Minibinder design against a DUF3144 domain-containing protein from Chitinophaga

The site on this DUF3144 domain-containing protein posed a problem of mixed chemistry. Its helices presented small nonpolar patches among many charged side chains, most of them acidic, so a binder had to cover the former while accommodating the latter. All structures and outcomes below came from computation and remain predictions, untested by experiment.

Target sequence: MDETKYPRQYENPGNLLYDIKSLITELPLKFREIISHECAWSFATFYRKMRTSSNDKNTFSNLSNAEINMVFTVMDGIMDDFVREYEEYKTDTQKNILEMD

Starting binder sequence: SLEALRRKTLRNAPYAGLSPEAAEYFRRALGLLEEIAGDPGLSPREVKEALYVPEYYYNRLMDAVRRAQQ

The two are predicted to dock like this:
């Protein structure tokens, strides 16, 4: 039995599409958790802020300037981490392909 | 996992003093890890999602340490 192939298979077997989808689908959860923490928002507050629309041309509804800046700062960090994690996954996958046989 | 992230974070304790930024990220990451580990009311799913925050601060710590060593 090839341990490299089978340990992942019964939990999340090294499936390329599944792994990439998982990296992508974790982004909304990370965004929610980190923004809520940085802004000291409850889970309910985060979703309420997402539901509120604003026709005010000078502001984003329900967010202070500091909160707006925090959103971009956090998102920049999340994207940097995503790229790093993706590149590591890609490099590891390419290495494994070269070592097939 | 909680334990793996805690171990990685603690491994950087000697380097956290290299800058005020690194020290702050170290305190945030470790403090949150201890809070999550000490909360018996969190489900496994809640722990997994909560770990995104200390992991974010761990990555900021690593970036700050790298910058301080240049």
């Amino acid at each position: 039995m090839d341990e490299t192939k089978y340990p992942r298979q019964y939990e999340n077997p090294g499936n390329l599409l599944y792994d990439i989808k998982s990296l992508i689908t974790e982004l909304p959860l990370k965004f929610r958790e980190i923004i809520s923490h940085e802004c000291a928002w409850s889970f309910a507050t985060f979703y309420r802020k997402m539901r509120t629309s604003s026709n005010d041309k000078n502001t984003f509804s329900n967010l202070s300037n500091a909160e707006i800046n925090m959103v971009f700062t956090v998102m920049d960090g999340i994207m940097d981490d995503f790229v790093r994690e993706y590149e590591e996954y890609k490099t590891d996958t390419q290495k494994n392909i070269l070592e097939m046989d | 996992s909680l334990e793996a992230l805690r171990r990685k974070t603690l491994r950087n304790a000697p380097y956290a003093g290299l800058s005020p930024e690194a020290a702050e990220y170290f305190r945030r990451a470790l403090g949150l890890l201890e809070e999550i580990a000490g909360d018996p009311g969190l489900s496994p799913r809640e722990v997994k999602e909560a770990l995104y925050v200390p992991e974010y601060y761990y990555n900021r710590l690593m970036d700050a340490v790298r910058r301080a060593q240049q």

The 70-residue binder met the target mainly through helix 3, with some contacts from helix 2. Each variant was compared with the parent sequence, meaning the best design up to that point, and an edit was carried forward only where stated.

1. Y52K was predicted to impair binding severely. In helix 3, the binder's Y52 had lain against target E26, L29, K30 and E33, whereas the lysine variant had no reliable placement on the target. Lysine could in principle pair with the glutamates, but its narrow, flexible chain probably could not replace the broad surface of the ring.

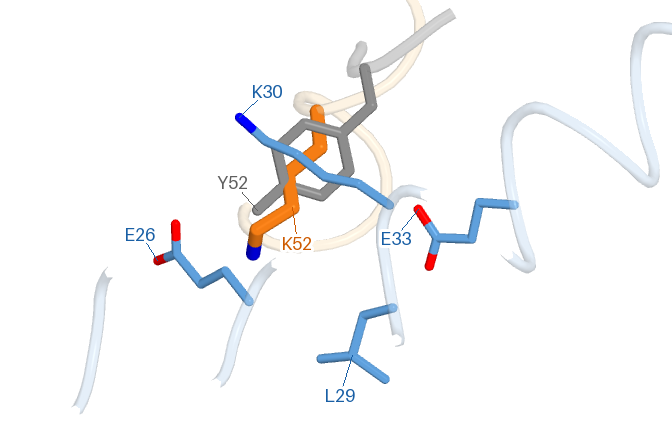
Y52K beside target E26, L29, K30 and E33, with the old side chain in gray, the new one in orange and target residues in blue. These views use one predicted model apiece and draw its polar contacts as dashes; the text goes by what most predictions agree on, which may be fewer bonds.

2. N59D was strongly disfavored by the calculation. The binder's N59, in helix 3, had rested against target D81 and hydrogen-bonded to it. Aspartate has nearly the same shape, but lacks the amide donor and would face D81 with a like charge, which may explain why no dependable complex emerged.

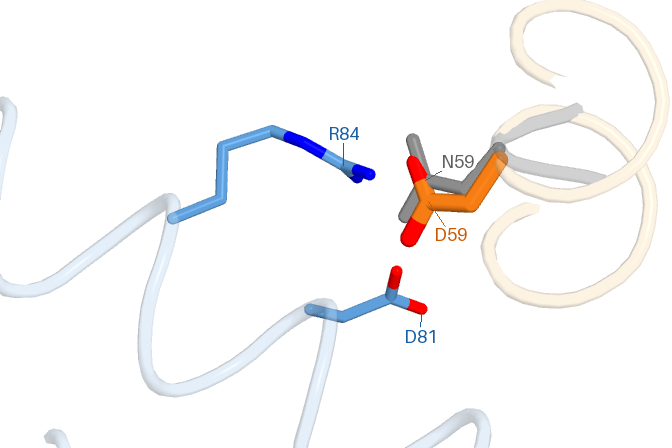
N59D overlaid on the parent's pose, near target D81 and R84.

3. With N59K, predicted affinity also fell sharply. A positive charge might seem suited to target D81, yet the binder's position became uncertain. Taken with the aspartate result, this suggested that the position needed a short, neutral hydrogen-bond donor.

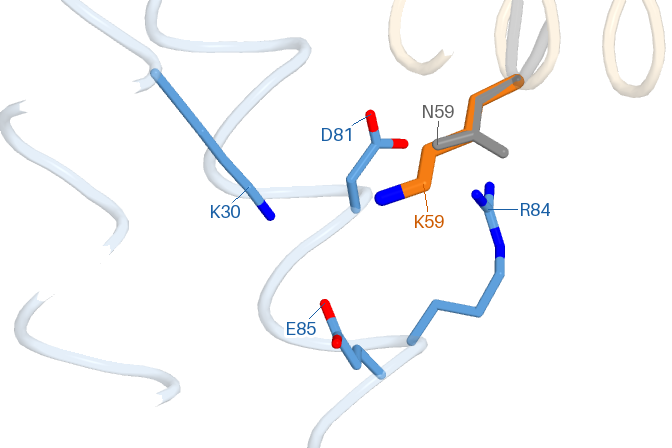
N59K overlaid on the parent's pose, near target K30, D81, R84 and E85.

4. The A50I variant was expected to be a much weaker binder. The binder's A50, in helix 3, had only grazed target E33, and with isoleucine no convincing complex formed. So light a contact explained little, although a bulky, branched side chain may have crowded the acidic neighbor or the binder's own helices.

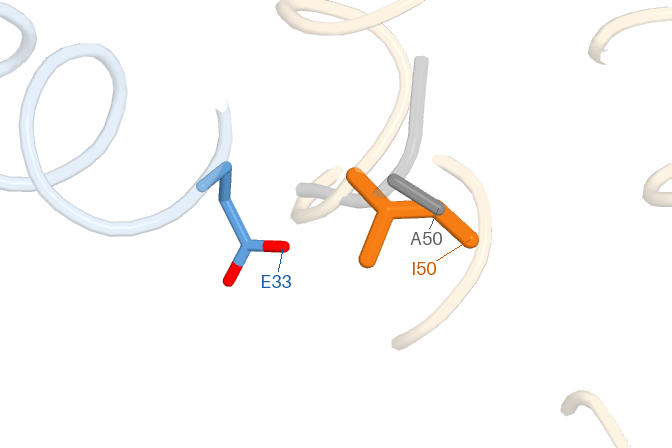
A50I overlaid on the parent's pose, beside target E33.

5. R60N was predicted to diminish binding greatly. From helix 3, the binder's R60 had covered target G77 and formed a salt bridge with D81, despite lying near the like-charged R84. Asparagine offers neither the reach nor the charge for those contacts, a plausible reason why the model could not place this variant securely.

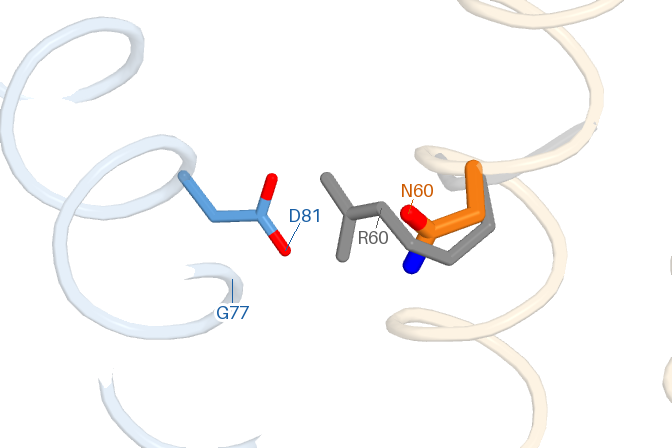
R60N overlaid on the parent's pose, near target G77 and D81.

6. The calculation heavily disfavored Y52M. No trustworthy arrangement replaced the one in which the binder's tyrosine had spanned target E26, L29, K30 and E33. Methionine is nonpolar but flexible, so hydrophobicity alone apparently could not stand in for a rigid, flat ring.

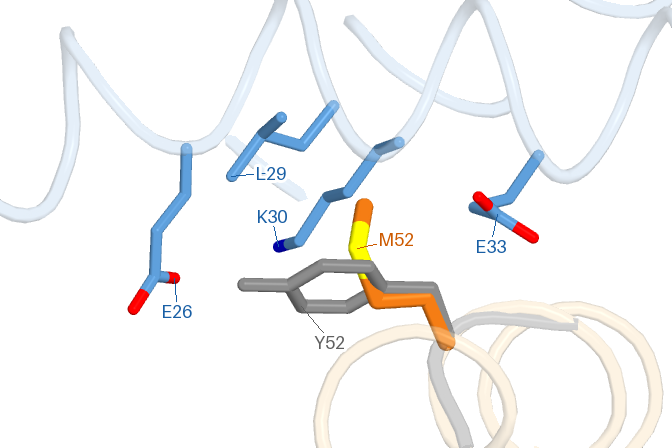
Y52M overlaid on the parent's pose, among target E26, L29, K30 and E33.

7. Predicted affinity dropped steeply with Y56V. The binder's Y56, in helix 3, had lain over target I34 and G77, and the valine variant found no well-defined fit. Glycine leaves room on a helix surface for a large side chain, and valine was probably too short to fill it.

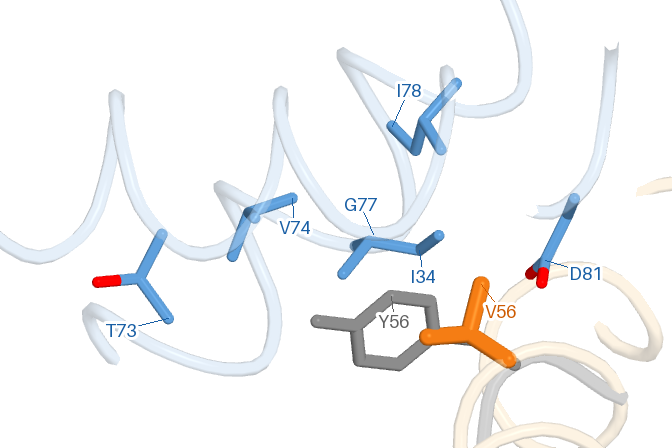
Y56V overlaid on the parent's pose, near target I34, T73, V74, G77, I78 and D81.

8. L32D was predicted to impair binding greatly. The binder's L32 had reached from helix 2 to lean on target H37, while the aspartate variant could not be docked with confidence. Exchanging leucine for a short, charged group likely removed nonpolar cover from the histidine ring, and may also have destabilized the helix.

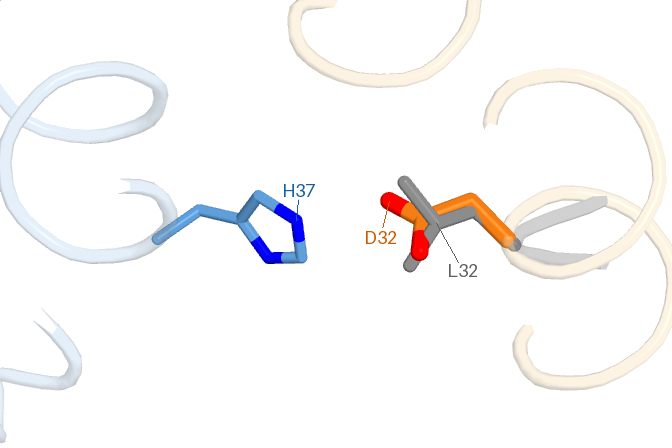
L32D overlaid on the parent's pose, beside target H37.

9. R60E gave a design expected to bind far more weakly. In place of the binder arginine's contact with target G77 and salt bridge to D81, there was no settled binding mode. Glutamate would repel D81, and any attraction to target R84 apparently did not compensate.

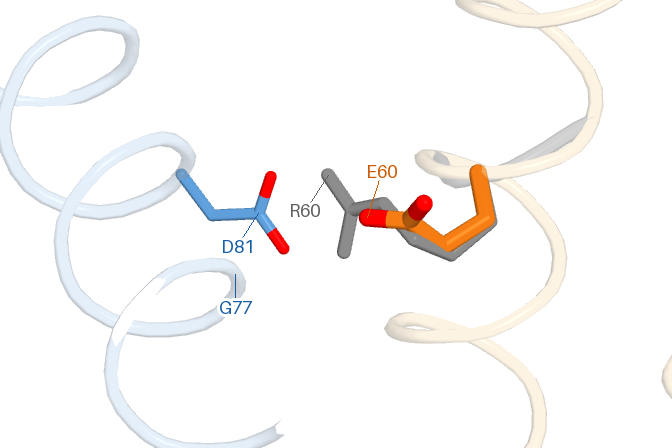
R60E overlaid on the parent's pose, near target G77 and D81.

10. E35R was predicted to improve binding, and it was carried into the parent sequence. Neither side chain at this helix 2 position touched the target consistently. Elsewhere, binder Y56 gained contact with target V74, while binder R28 lost its salt bridge to E38 and binder E49 stopped resting against E33. These mixed changes did not clearly explain the gain, though a more positive binder may have suited the acidic site at a distance.

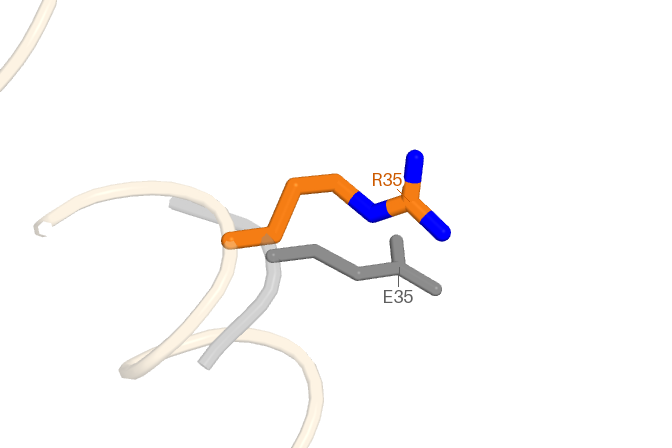
E35R, with no target residue close enough to be drawn.

11. In the new parent, Y52E was strongly disfavored by the calculation. The binder's tyrosine had still covered target E26, L29, K30 and E33, and without it the complex was poorly defined. Glutamate presumably gave up the ring's packing while adding a negative charge near E26 and E33, outweighing any pairing with K30.

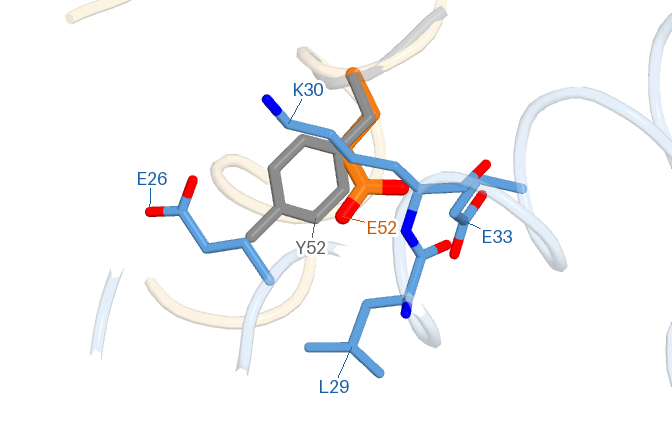
Y52E overlaid on the parent's pose, among target E26, L29, K30 and E33.

12. R60L caused a large fall in predicted affinity, and the model offered no credible placement. Leucine might have covered target G77 as the binder's arginine had, but it could not form the salt bridge to D81. Nonpolar bulk alone therefore seemed insufficient here.

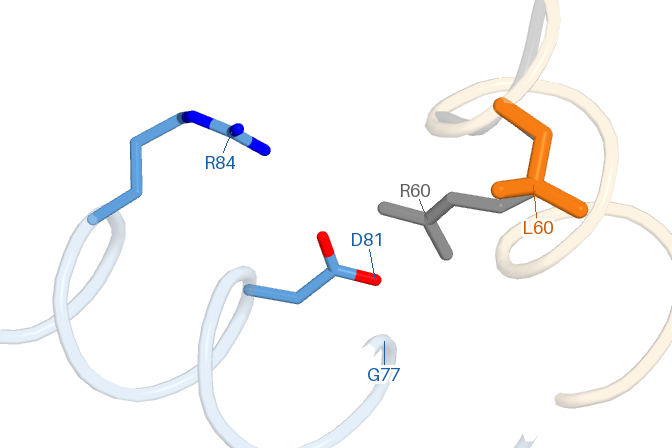
R60L overlaid on the parent's pose, near target G77, D81 and R84.

13. Y56V, now combined with the inherited R35, was again predicted to diminish binding severely. In this parent, binder Y56 had contacted target V74 as well as I34 and G77. Valine once more left the docking uncertain, supporting the idea that this patch needed a large side chain.

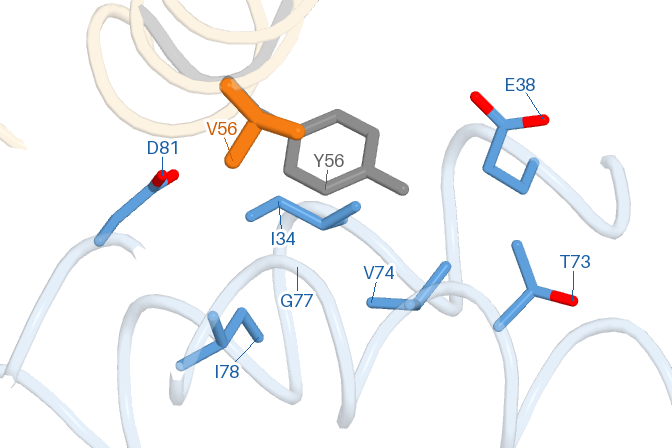
Y56V overlaid on the parent's pose, near target I34, E38, T73, V74, G77, I78 and D81.

14. The R60Q variant was expected to be a far weaker binder. Glutamine only brushed target G77 and made no salt bridge to D81. The binder also shifted, and its Y56 lost contact with G77. Removing the like charge near target R84 had now failed to help with every replacement, suggesting that arginine's length and charge helped hold helix 3 in place.

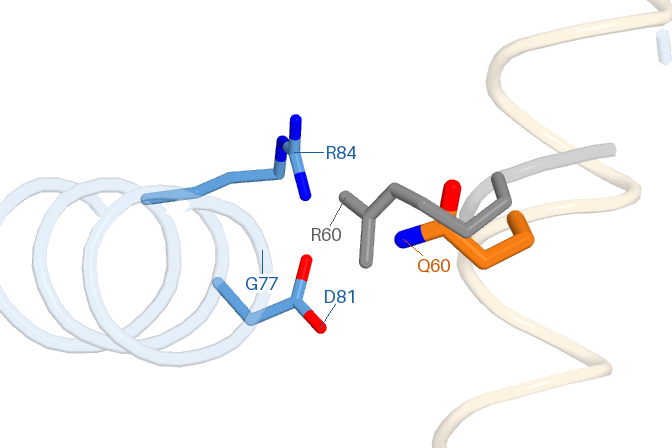
Q60 of the R60Q variant, shown against the old arginine near target G77, D81 and R84.

15. Y52L was predicted to impair binding, though less than the other edits at this position. The binder's leucine kept the contacts with target L29 and K30 but lost those with E26 and E33. Its compact, branched shape seemed to reproduce part of the ring's packing without matching its span.

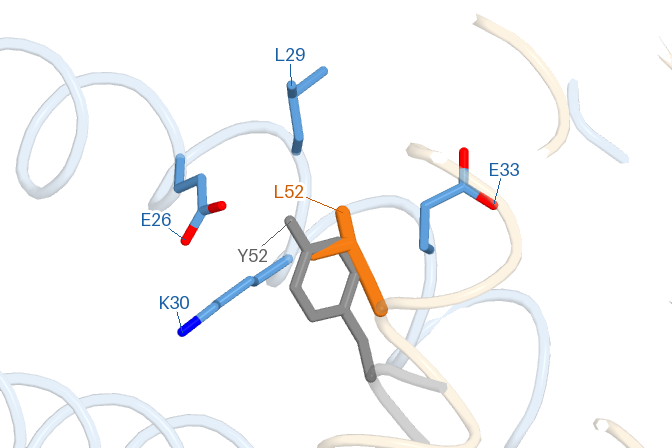
Y52L among target E26, L29, K30 and E33.

16. V53G was heavily disfavored by the calculation. The binder's V53, in helix 3, had nestled against target E33, I34 and H37, whereas the glycine variant had no reliable docked structure. Losing the side chain probably left a gap in the interface, and glycine also tends to loosen helices.

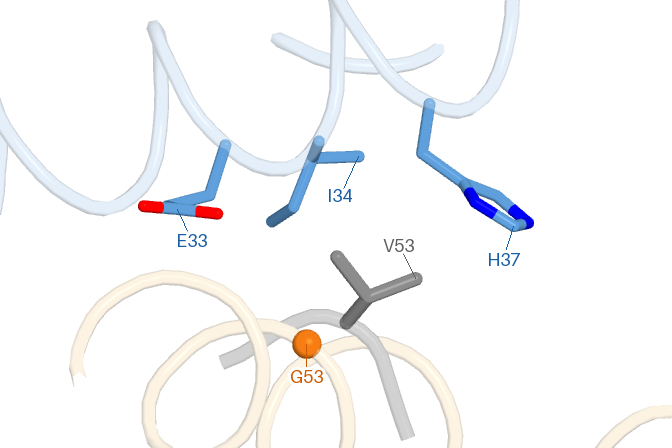
V53G overlaid on the parent's pose, near target E33, I34 and H37.

17. Predicted affinity rose with E49Q, and the edit was kept. The binder's E49, in helix 3, had formed a salt bridge with target R32 but sat close to the like-charged E33. Glutamine retained a hydrogen bond to R32 without that charge. Relief of the repulsion was apparently worth more than the salt bridge.

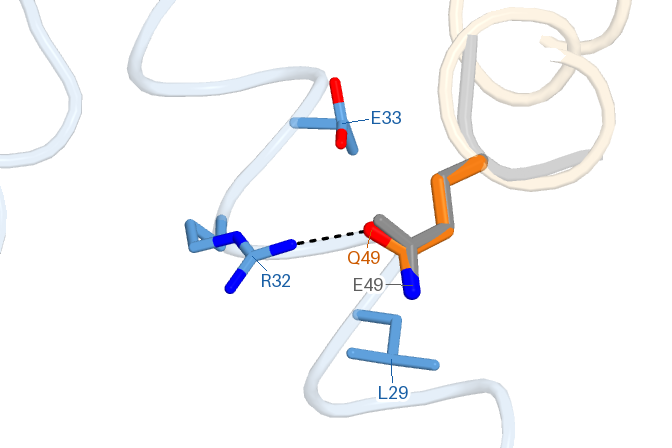
E49Q beside target L29, R32 and E33.

The best design overall was E35R/E49Q. It was predicted to bind far better than the starting design, and its interface was modelled with confidence.

Final binder sequence: SLEALRRKTLRNAPYAGLSPEAAEYFRRALGLLERIAGDPGLSPREVKQALYVPEYYYNRLMDAVRRAQQ

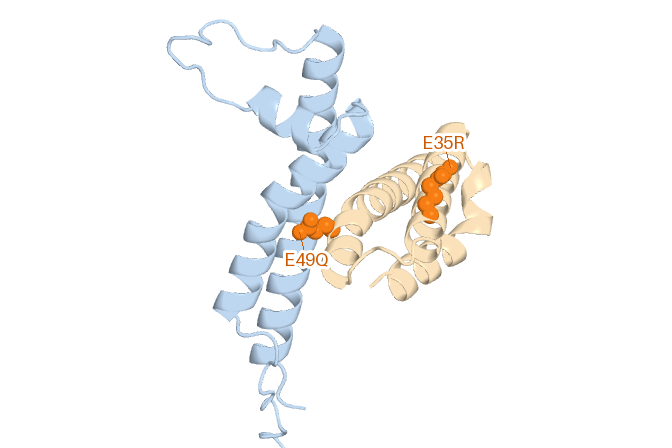
The whole final complex, with the target in pale blue, the binder in pale orange and side chains that differ from the start as orange spheres.

The predictions favored an interface built on the binder's helix 3. It needed a broad ring at Y52, across target E26, L29, K30 and E33, nonpolar filling at V53, against E33, I34 and H37, and a large side chain at Y56, over I34, V74 and G77. Target D81 was best met by the neutral amide of binder N59 together with the long, positive R60. Target H37 was covered by the nonpolar binder L32. In the final model, binder Y57 also hydrogen-bonded to target H37 and E38, and binder E55 paired with K30, but neither position was varied.

The calculation also favored removing negative charge at binder positions 35 and 49, with arginine at the former and a neutral hydrogen-bonding partner for target R32 at the latter. It disfavored shrinking Y52, V53, Y56 or R60, enlarging A50 to isoleucine, and introducing acids at binder positions 32, 52, 59 or 60. Positive charge was no general remedy on this acidic surface, since lysine was disfavored at both 52 and 59, where shape appeared to matter as well.